# Substitutions in a minibinder against a Bathyarchaeota aspartyl protease

The target is an aspartyl protease from a Candidatus Bathyarchaeota archaeon, possibly one domain of the protein.

Target sequence: MEFGKSLNSIRYRYKEDGILPDGSRLADIPIMKLMLVRRDIGKAIVGEAIADTGFDESLYANIQLVEFLEGLRSIRTATLRALGHEVACEVFKAQCHLVDDNLRPVLNLQEVEVYVPINVEDLLEDVIVGRSILNQLKLQLNGEFLQVL

Starting binder sequence: MEELREAVLEAYEETGDIDAAREVARDFLRELREELADEFGPLAVRFRGLFSGYDLDDDEPIEVTFTIVSELRNSDGELIVREEVSLRVVVR

Backbone model:
């Protein structure tokens, strides 16, 4: 059975980003819940990633993902372009799934590339999901939910 | 901040819903921001999510820690308050 169009669509509520010092509310952020798997050590890691169509690539790691990838060999180095500067990265591969609100895997994304900044100053606290992953999916963003169709 | 932790944990225990627990944290931080403004000036509220690891080789339900991170920062971006509340989520 192929998983082409599903009656069990996956839906993620946008995450509140924050409130500025003047009290104005920042716009909510579309997110996806992900699980990465390392079969070589029998471990997985799960969390929320920001869905960002402005990011060219697959995943941009935070410190928890860097620690999770420890011991793997990078498959290459790469340079990401961001507004106003370049970020040098090492690139890793990891098995990735979308998970539901109970953190159960619900969609297999196969192996994805994980970009890890070489300089610690370029790490973000959030994980970013970019176009290399997003373009594999049919997505609806409606201001409240990111829905995978 | 023990009040925040207790409220967030209670919300999760009552509902089983991470989003409900997150809403409690958000409401608490909005109030705390106003209480601290006289001392620290206007404060931004920021929310973060953490990734949590677990072992795959267990045939039994796995307990995963899901951590809600809430921060207050001043207008210069300096951290004034950071609170982490960890939920134990059973993955079946």
């Amino acid at each position: 059975m192929e998983f082409g169009k599903s009656l069990n669509s996956i839906r993620y509520r946008y995450k509140e980003d924050g409130i500025l010092p003047d009290g104005s509310r920042l716009a909510d952020i579309p997110i996806m819940k992900l699980m990465l798997v390392r079969r070589d050590i029998g471990k997985a890691i799960v969390g929320e990633a920001i869905a960002d169509t402005g990011f060219d690539e697959s995943l941009y790691a935070n410190i928890q993902l860097v620690e999770f990838l420890e011991g793997l060999r990078s498959i290459r180095t790469a340079t990401l372009r961001a507004l106003g500067h370049e970020v040098a990265c090492e690139v890793f591969k990891a098995q990735c799934h979308l998970v539901d609100d109970n953190l159960r895997p619900v969609l297999n994304l196969q192996e994805v590339e994980v970009y890890v900044p070489i300089n610690v100053e370029d790490l973000l606290e959030d994980v970013i999901v970019g176009r290399s992953i997003l373009n594999q999916l049919k997505l609806q963003l409606n201001g409240e939910f990111l829905q995978v169709l | 901040m023990e009040e925040l932790r207790e409220a967030v944990l209670e919300a999760y225990e009552e509902t089983g819903d991470i989003d409900a627990a997150r809403e409690v944290a958000r409401d608490f931080l909005r109030e705390l921001r106003e209480e601290l403004a006289d001392e620290f000036g206007p404060l931004a509220v920021r929310f973060r999510g953490l990734f949590s690891g677990y072992d795959l080789d267990d045939d039994e339900p796995i307990e995963v820690t899901f951590t809600i991170v809430s921060e207050l920062r001043n207008s210069d971006g300096e951290l004034i308050v950071r609170e982490e509340v960890s939920l134990r989520v059973v993955v079946r």

All structures and binding changes described here are computational predictions, not experimental observations.

## 1. I18Y and Y54L

In the starting design, which is the initial baseline, helical Ile18 grazes target Asp101. Binder Tyr54 pairs its strand backbone with target Ala44 and packs against Ala44 and Val46. The substitutions are predicted to be deleterious and are dropped. Leu54 retains those contacts, while Tyr18 only brushes target Lys33 and Glu48. Binder Arg33 and Phe47 lose contacts with target Leu20 and Gly18, respectively, which may contribute.

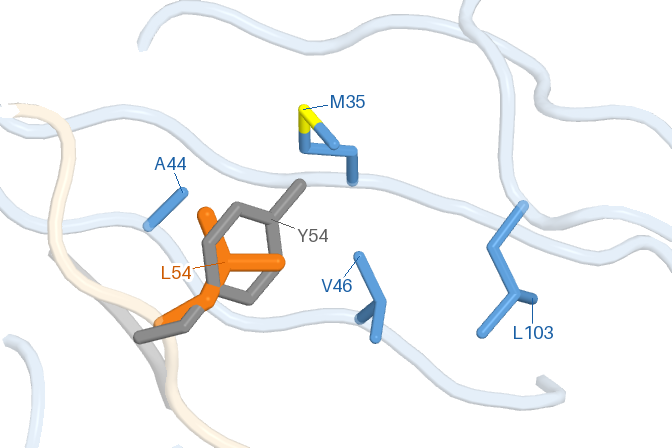
Y54L near target Met35, Ala44, Val46 and Leu103, with the old side chain gray, the new one orange and target residues blue. Each close-up shows one of several predicted models, with close polar atoms joined by dashes; some don't hold up in repeat predictions, and the text doesn't count them.

## 2. V45I and F47V

On the binder's first strand, Val45 packs against target Ile19 and shares a backbone hydrogen bond with it, while Phe47 rests on target Glu16 and Gly18. The variant is predicted to be neutral, so the baseline stands. Ile45 behaves like valine, but Val47 has no stable partner, suggesting that the ring is dispensable or its loss is offset elsewhere.

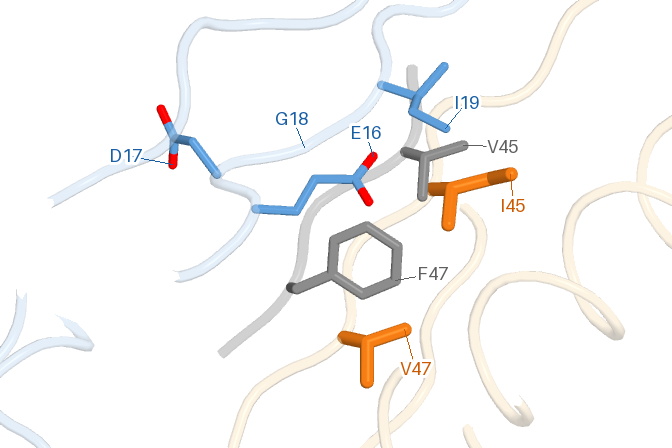
V45I and F47V beside target residues Glu16 through Ile19.

## 3. L50A and L56V

Both positions lie in binder loops. Leu50 skims target Val46, Gly47 and Gln64, whereas Leu56 bonds to the backbone of target Gly42 and packs against Gly42, Lys43 and Ala44. Predicted binding is essentially unchanged, and neither substitution is kept. Ala50 remains peripheral and Val56 preserves leucine's contacts, so smaller side chains appear sufficient.

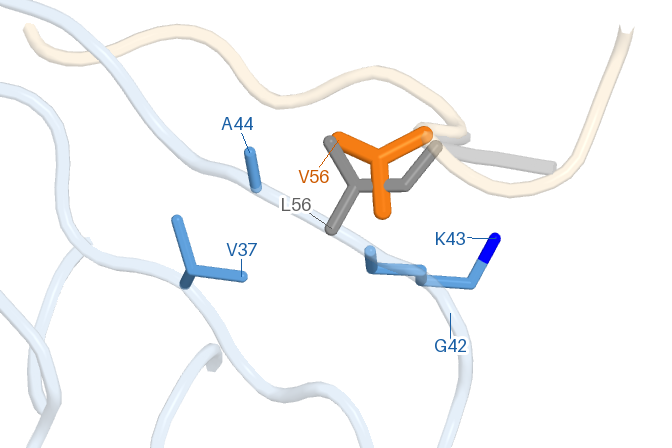
L56V with target Val37, Gly42, Lys43 and Ala44.

## 4. A44S and V91A

Binder strand residues Ala44 and Val91 pack against target Leu20 and Pro21, and Leu103 and Arg104, respectively. The pair is expected neither to help nor to hurt, and is set aside. Ser44 sits as alanine did, while Ala91 hardly reaches the target, implying that packing at position 91 matters little.

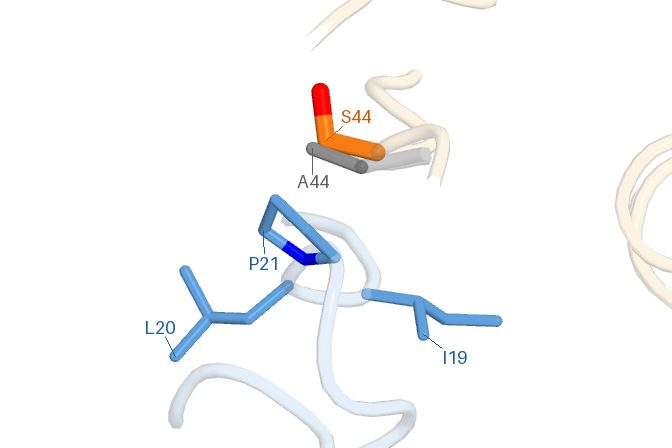
A44S next to target Ile19, Leu20 and Pro21.

## 5. R33H

From the binder's second helix, Arg33 hydrogen-bonds to the backbone of target Leu20 and Pro21. Histidine is predicted to destabilize the complex severely and is rejected. His33 makes no persistent contact, probably because it is too short to reach this target loop.

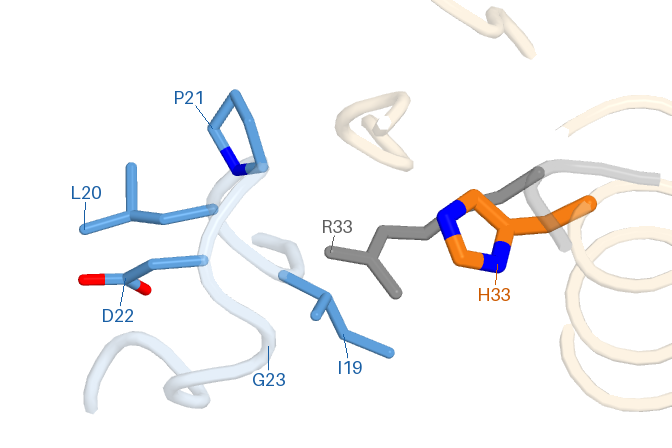
R33H facing the target loop from Ile19 to Gly23.

## 6. R48L and F66M

Binder strand residue Arg48 forms a salt bridge with target Glu125, and Phe66, on another strand, packs against target Glu48. With a neutral predicted effect, the variant does not replace the baseline. Leu48 still touches Glu125, and Met66 contacts target Leu103 instead of Glu48. Binder Arg73 now bridges to Glu125, possibly compensating for the missing charge.

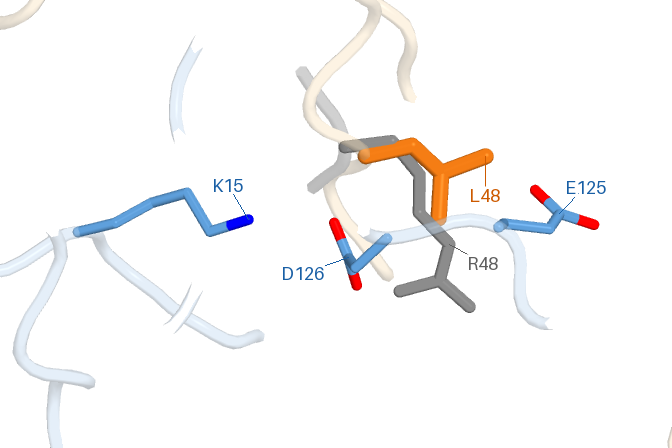
R48L near target Lys15, Glu125 and Asp126.

## 7. F51Y

Binder loop residue Phe51 occupies a pocket lined by target Ile45 through Glu48, Gln64, Leu65 and Val127. The tyrosine variant is a poorer predicted binder and is discarded. Tyr51 keeps this packing and adds a hydrogen bond to the Glu48 backbone. That bond may not repay the cost of burying a hydroxyl among largely nonpolar groups.

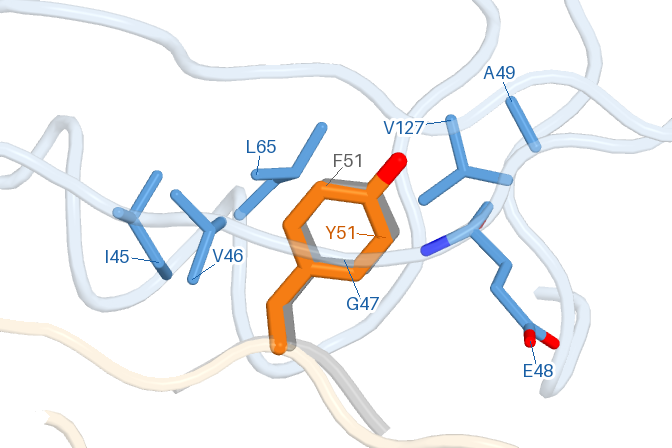
F51Y among target Ile45 through Ala49, Leu65 and Val127.

## 8. F47V and F51W

Binder Phe47 lies against target Glu16 and Gly18, and Phe51 sits in the pocket just described. Together the substitutions are predicted to be beneficial, and both enter the baseline. Val47 again lacks a stable contact. Trp51 retains the pocket contacts, extends to target Leu34 and hydrogen-bonds to the Glu48 backbone. Since tyrosine also bonded there, fuller packing is the likelier explanation, although neither substitution is tested alone.

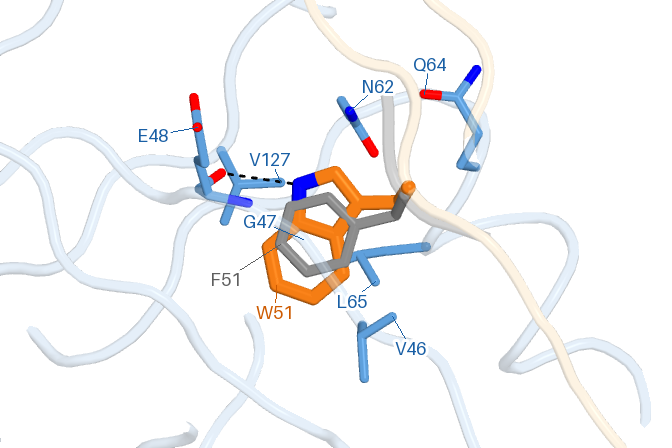
F51W surrounded by target Val46, Gly47, Glu48, Asn62, Gln64, Leu65 and Val127.

## 9. P42S

Pro42, in the loop before the binder's first strand, packs against target Pro21. Serine is expected to hurt binding, so proline stays. The binder shifts on the target, and Ser42 meets target Gly23. Binder Arg22, Arg26 and Arg33 all lose contacts, suggesting that proline's rigidity helps position the neighboring helix.

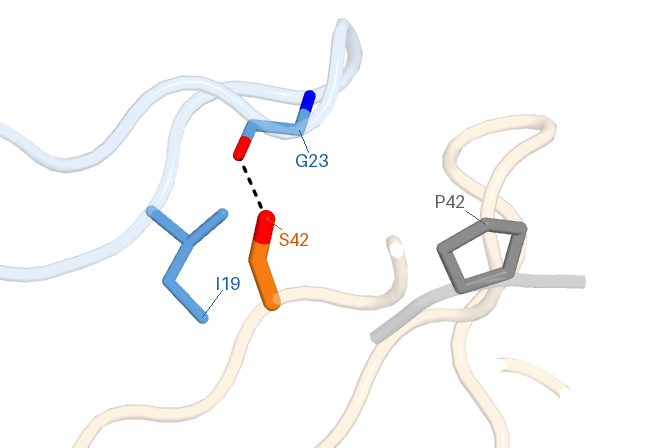
P42S near target Ile19 and Gly23, with the old binder superimposed on the new pose.

## 10. L43R and L56Y

Binder loop residue Leu43 only grazes target Leu20 and Pro21, while Leu56 lies along target Gly42 through Ala44. The combination is predicted to destabilize the complex and is not retained. Arg43 forms a salt bridge with target Asp17, and Tyr56 reaches target Met35 and Val37. However, binder Arg33 and Ala44 lose their hold on target Pro21, and Ala44 also leaves Leu20, which may outweigh the gains.

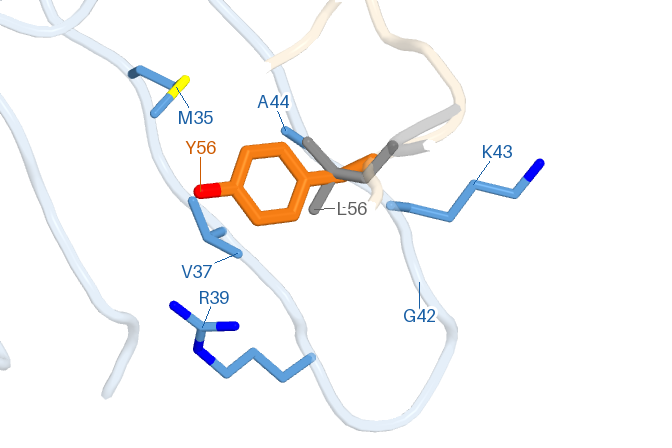
L56Y with target Met35, Val37, Arg39 and Gly42 through Ala44.

## 11. L56F and R92Y

Binder Leu56 contacts target Gly42 through Ala44, and C-terminal Arg92 lightly touches target Arg104. The predicted effect is neutral, leaving the baseline in place. Phe56 keeps the backbone bond and trades Ala44 for target Val37 and Arg39, while Tyr92 remains marginal. Extra bulk seems to offer little at these sites.

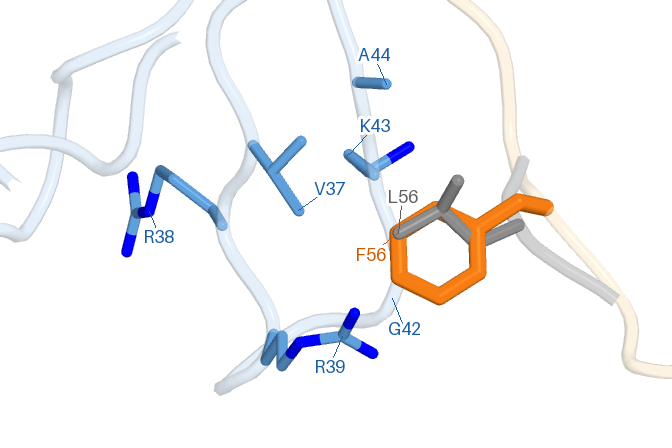
L56F beside target Val37 through Arg39 and Gly42 through Ala44.

## 12. R22Q

Arg22, on the binder's second helix, forms a salt bridge with target Glu48. Glutamine gives a better predicted binder and joins the baseline. Gln22 gives up the bridge and hydrogen-bonds to target Lys15. A neutral polar side chain plausibly suits the vicinity of this lysine better than another positive charge.

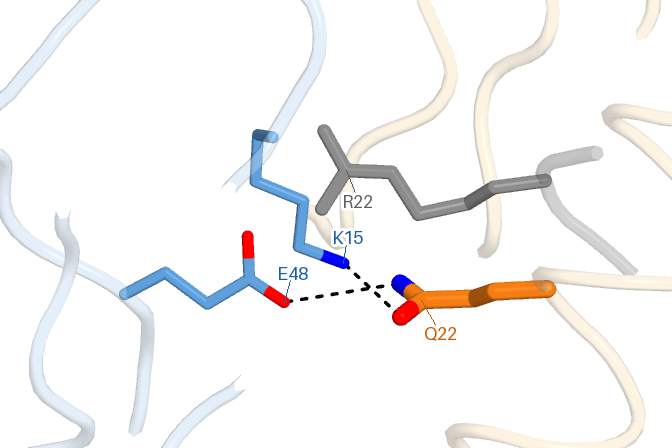
R22Q with target Lys15 and Glu48.

## 13. L50Q

Binder Leu50 makes only glancing contact with target Val46 and Gln64. The substitution is predicted to be neutral and is not carried forward. Gln50 is equally peripheral, which, like the earlier alanine variant, points to a tolerant position.

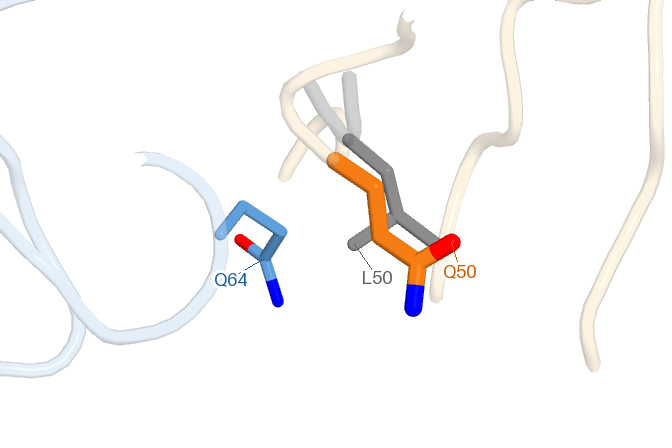
L50Q near target Gln64.

## 14. W51N and Y54V

Binder Trp51 fills the target pocket, and Tyr54 packs against target Ala44 and Val46. This variant is predicted to be strongly deleterious and is rejected. Asn51 hydrogen-bonds to target Asn62, but its packing shrinks to Ile45 and Gln64. Val54 keeps the backbone pairing but loses Val46. The vacated pocket is the probable main cost, though the two effects cannot be separated.

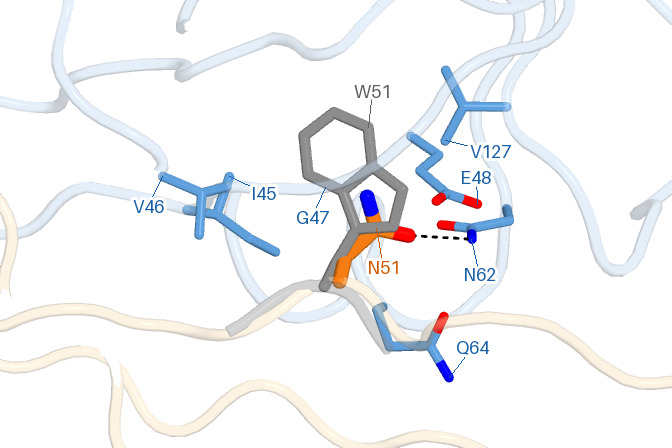
W51N amid target Ile45 through Glu48, Asn62, Gln64 and Val127.

## 15. L56D

Binder Leu56 combines a backbone bond to target Gly42 with packing on Gly42 through Ala44. Aspartate is expected to make little difference, and leucine is retained. Asp56 loses the packing but preserves the bond, suggesting that this position contributes mainly through its backbone.

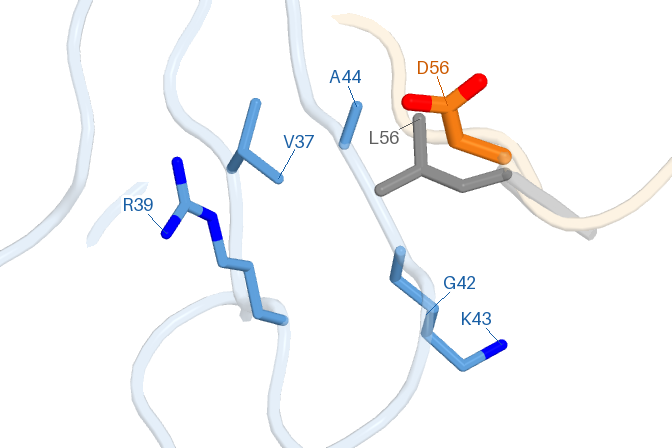
L56D alongside target Val37, Arg39 and Gly42 through Ala44.

## 16. R26E

Helical Arg26, which initially formed a salt bridge with target Glu16, sits near the like-charged target Lys15 in the current baseline. The charge reversal is predicted to stabilize the complex and is adopted. Glu26 forms salt bridges with target Arg13 and Lys15, and binder Asp19 and Glu23 also engage Arg13. Replacing repulsion with attraction probably accounts for the gain.

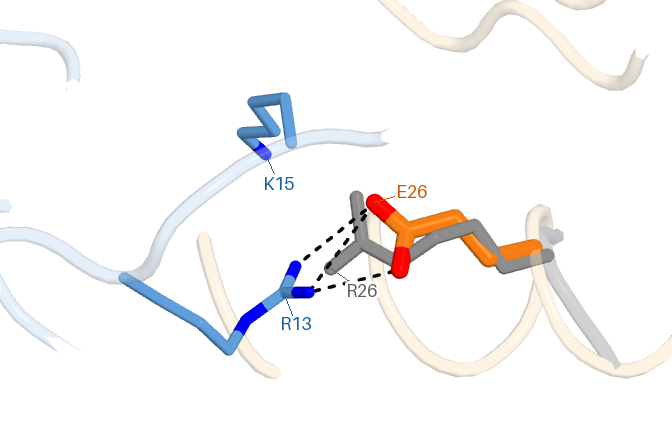
R26E with target Arg13 and Lys15.

## Final design

The best design carries R22Q, R26E, F47V and F51W. It is a far better predicted binder than the starting design, and its interface is modelled with confidence.

Final binder sequence: MEELREAVLEAYEETGDIDAAQEVAEDFLRELREELADEFGPLAVRVRGLWSGYDLDDDEPIEVTFTIVSELRNSDGELIVREEVSLRVVVR

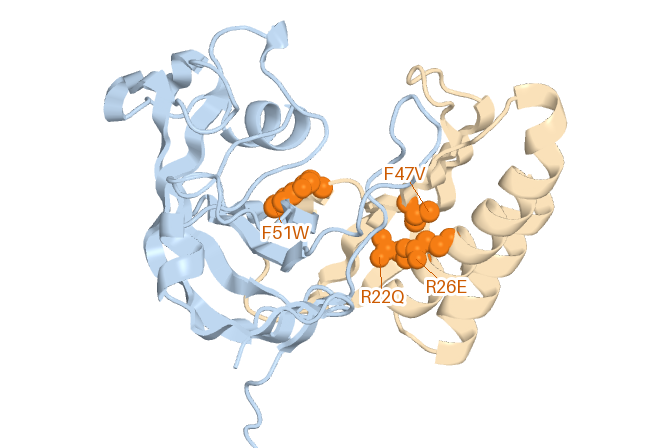
The final complex, with the target pale blue, the binder pale orange and side chains that differ from the start as orange spheres.

## What the predictions favor

The predictions favor a large aromatic side chain at binder position 51, with tryptophan filling the pocket formed by target Leu34, Ile45 through Glu48, Gln64, Leu65 and Val127. Tyrosine is disfavored, as is asparagine when paired with Y54V. Nearby, binder Ser52, Tyr54 and Leu56 pair through their backbones with target Val46, Ala44 and Gly42. Both variants replacing Tyr54 fare worse, though each carries another substitution.

On the binder helix, the basic patch at target Arg13 and Lys15 favors neutral, polar Gln22 and acidic Glu26 over arginines. Position 33 favors long, basic arginine over histidine, with Arg33 ultimately bridging to target Glu16, and position 42 favors rigid proline over serine. Binder positions 50 and 56 tolerate varied side chains, and enlarging residue 56 brings no predicted gain. Additional contacts that come at the expense of the pocket or of the hold on the target's Glu16 to Gly23 loop appear best avoided.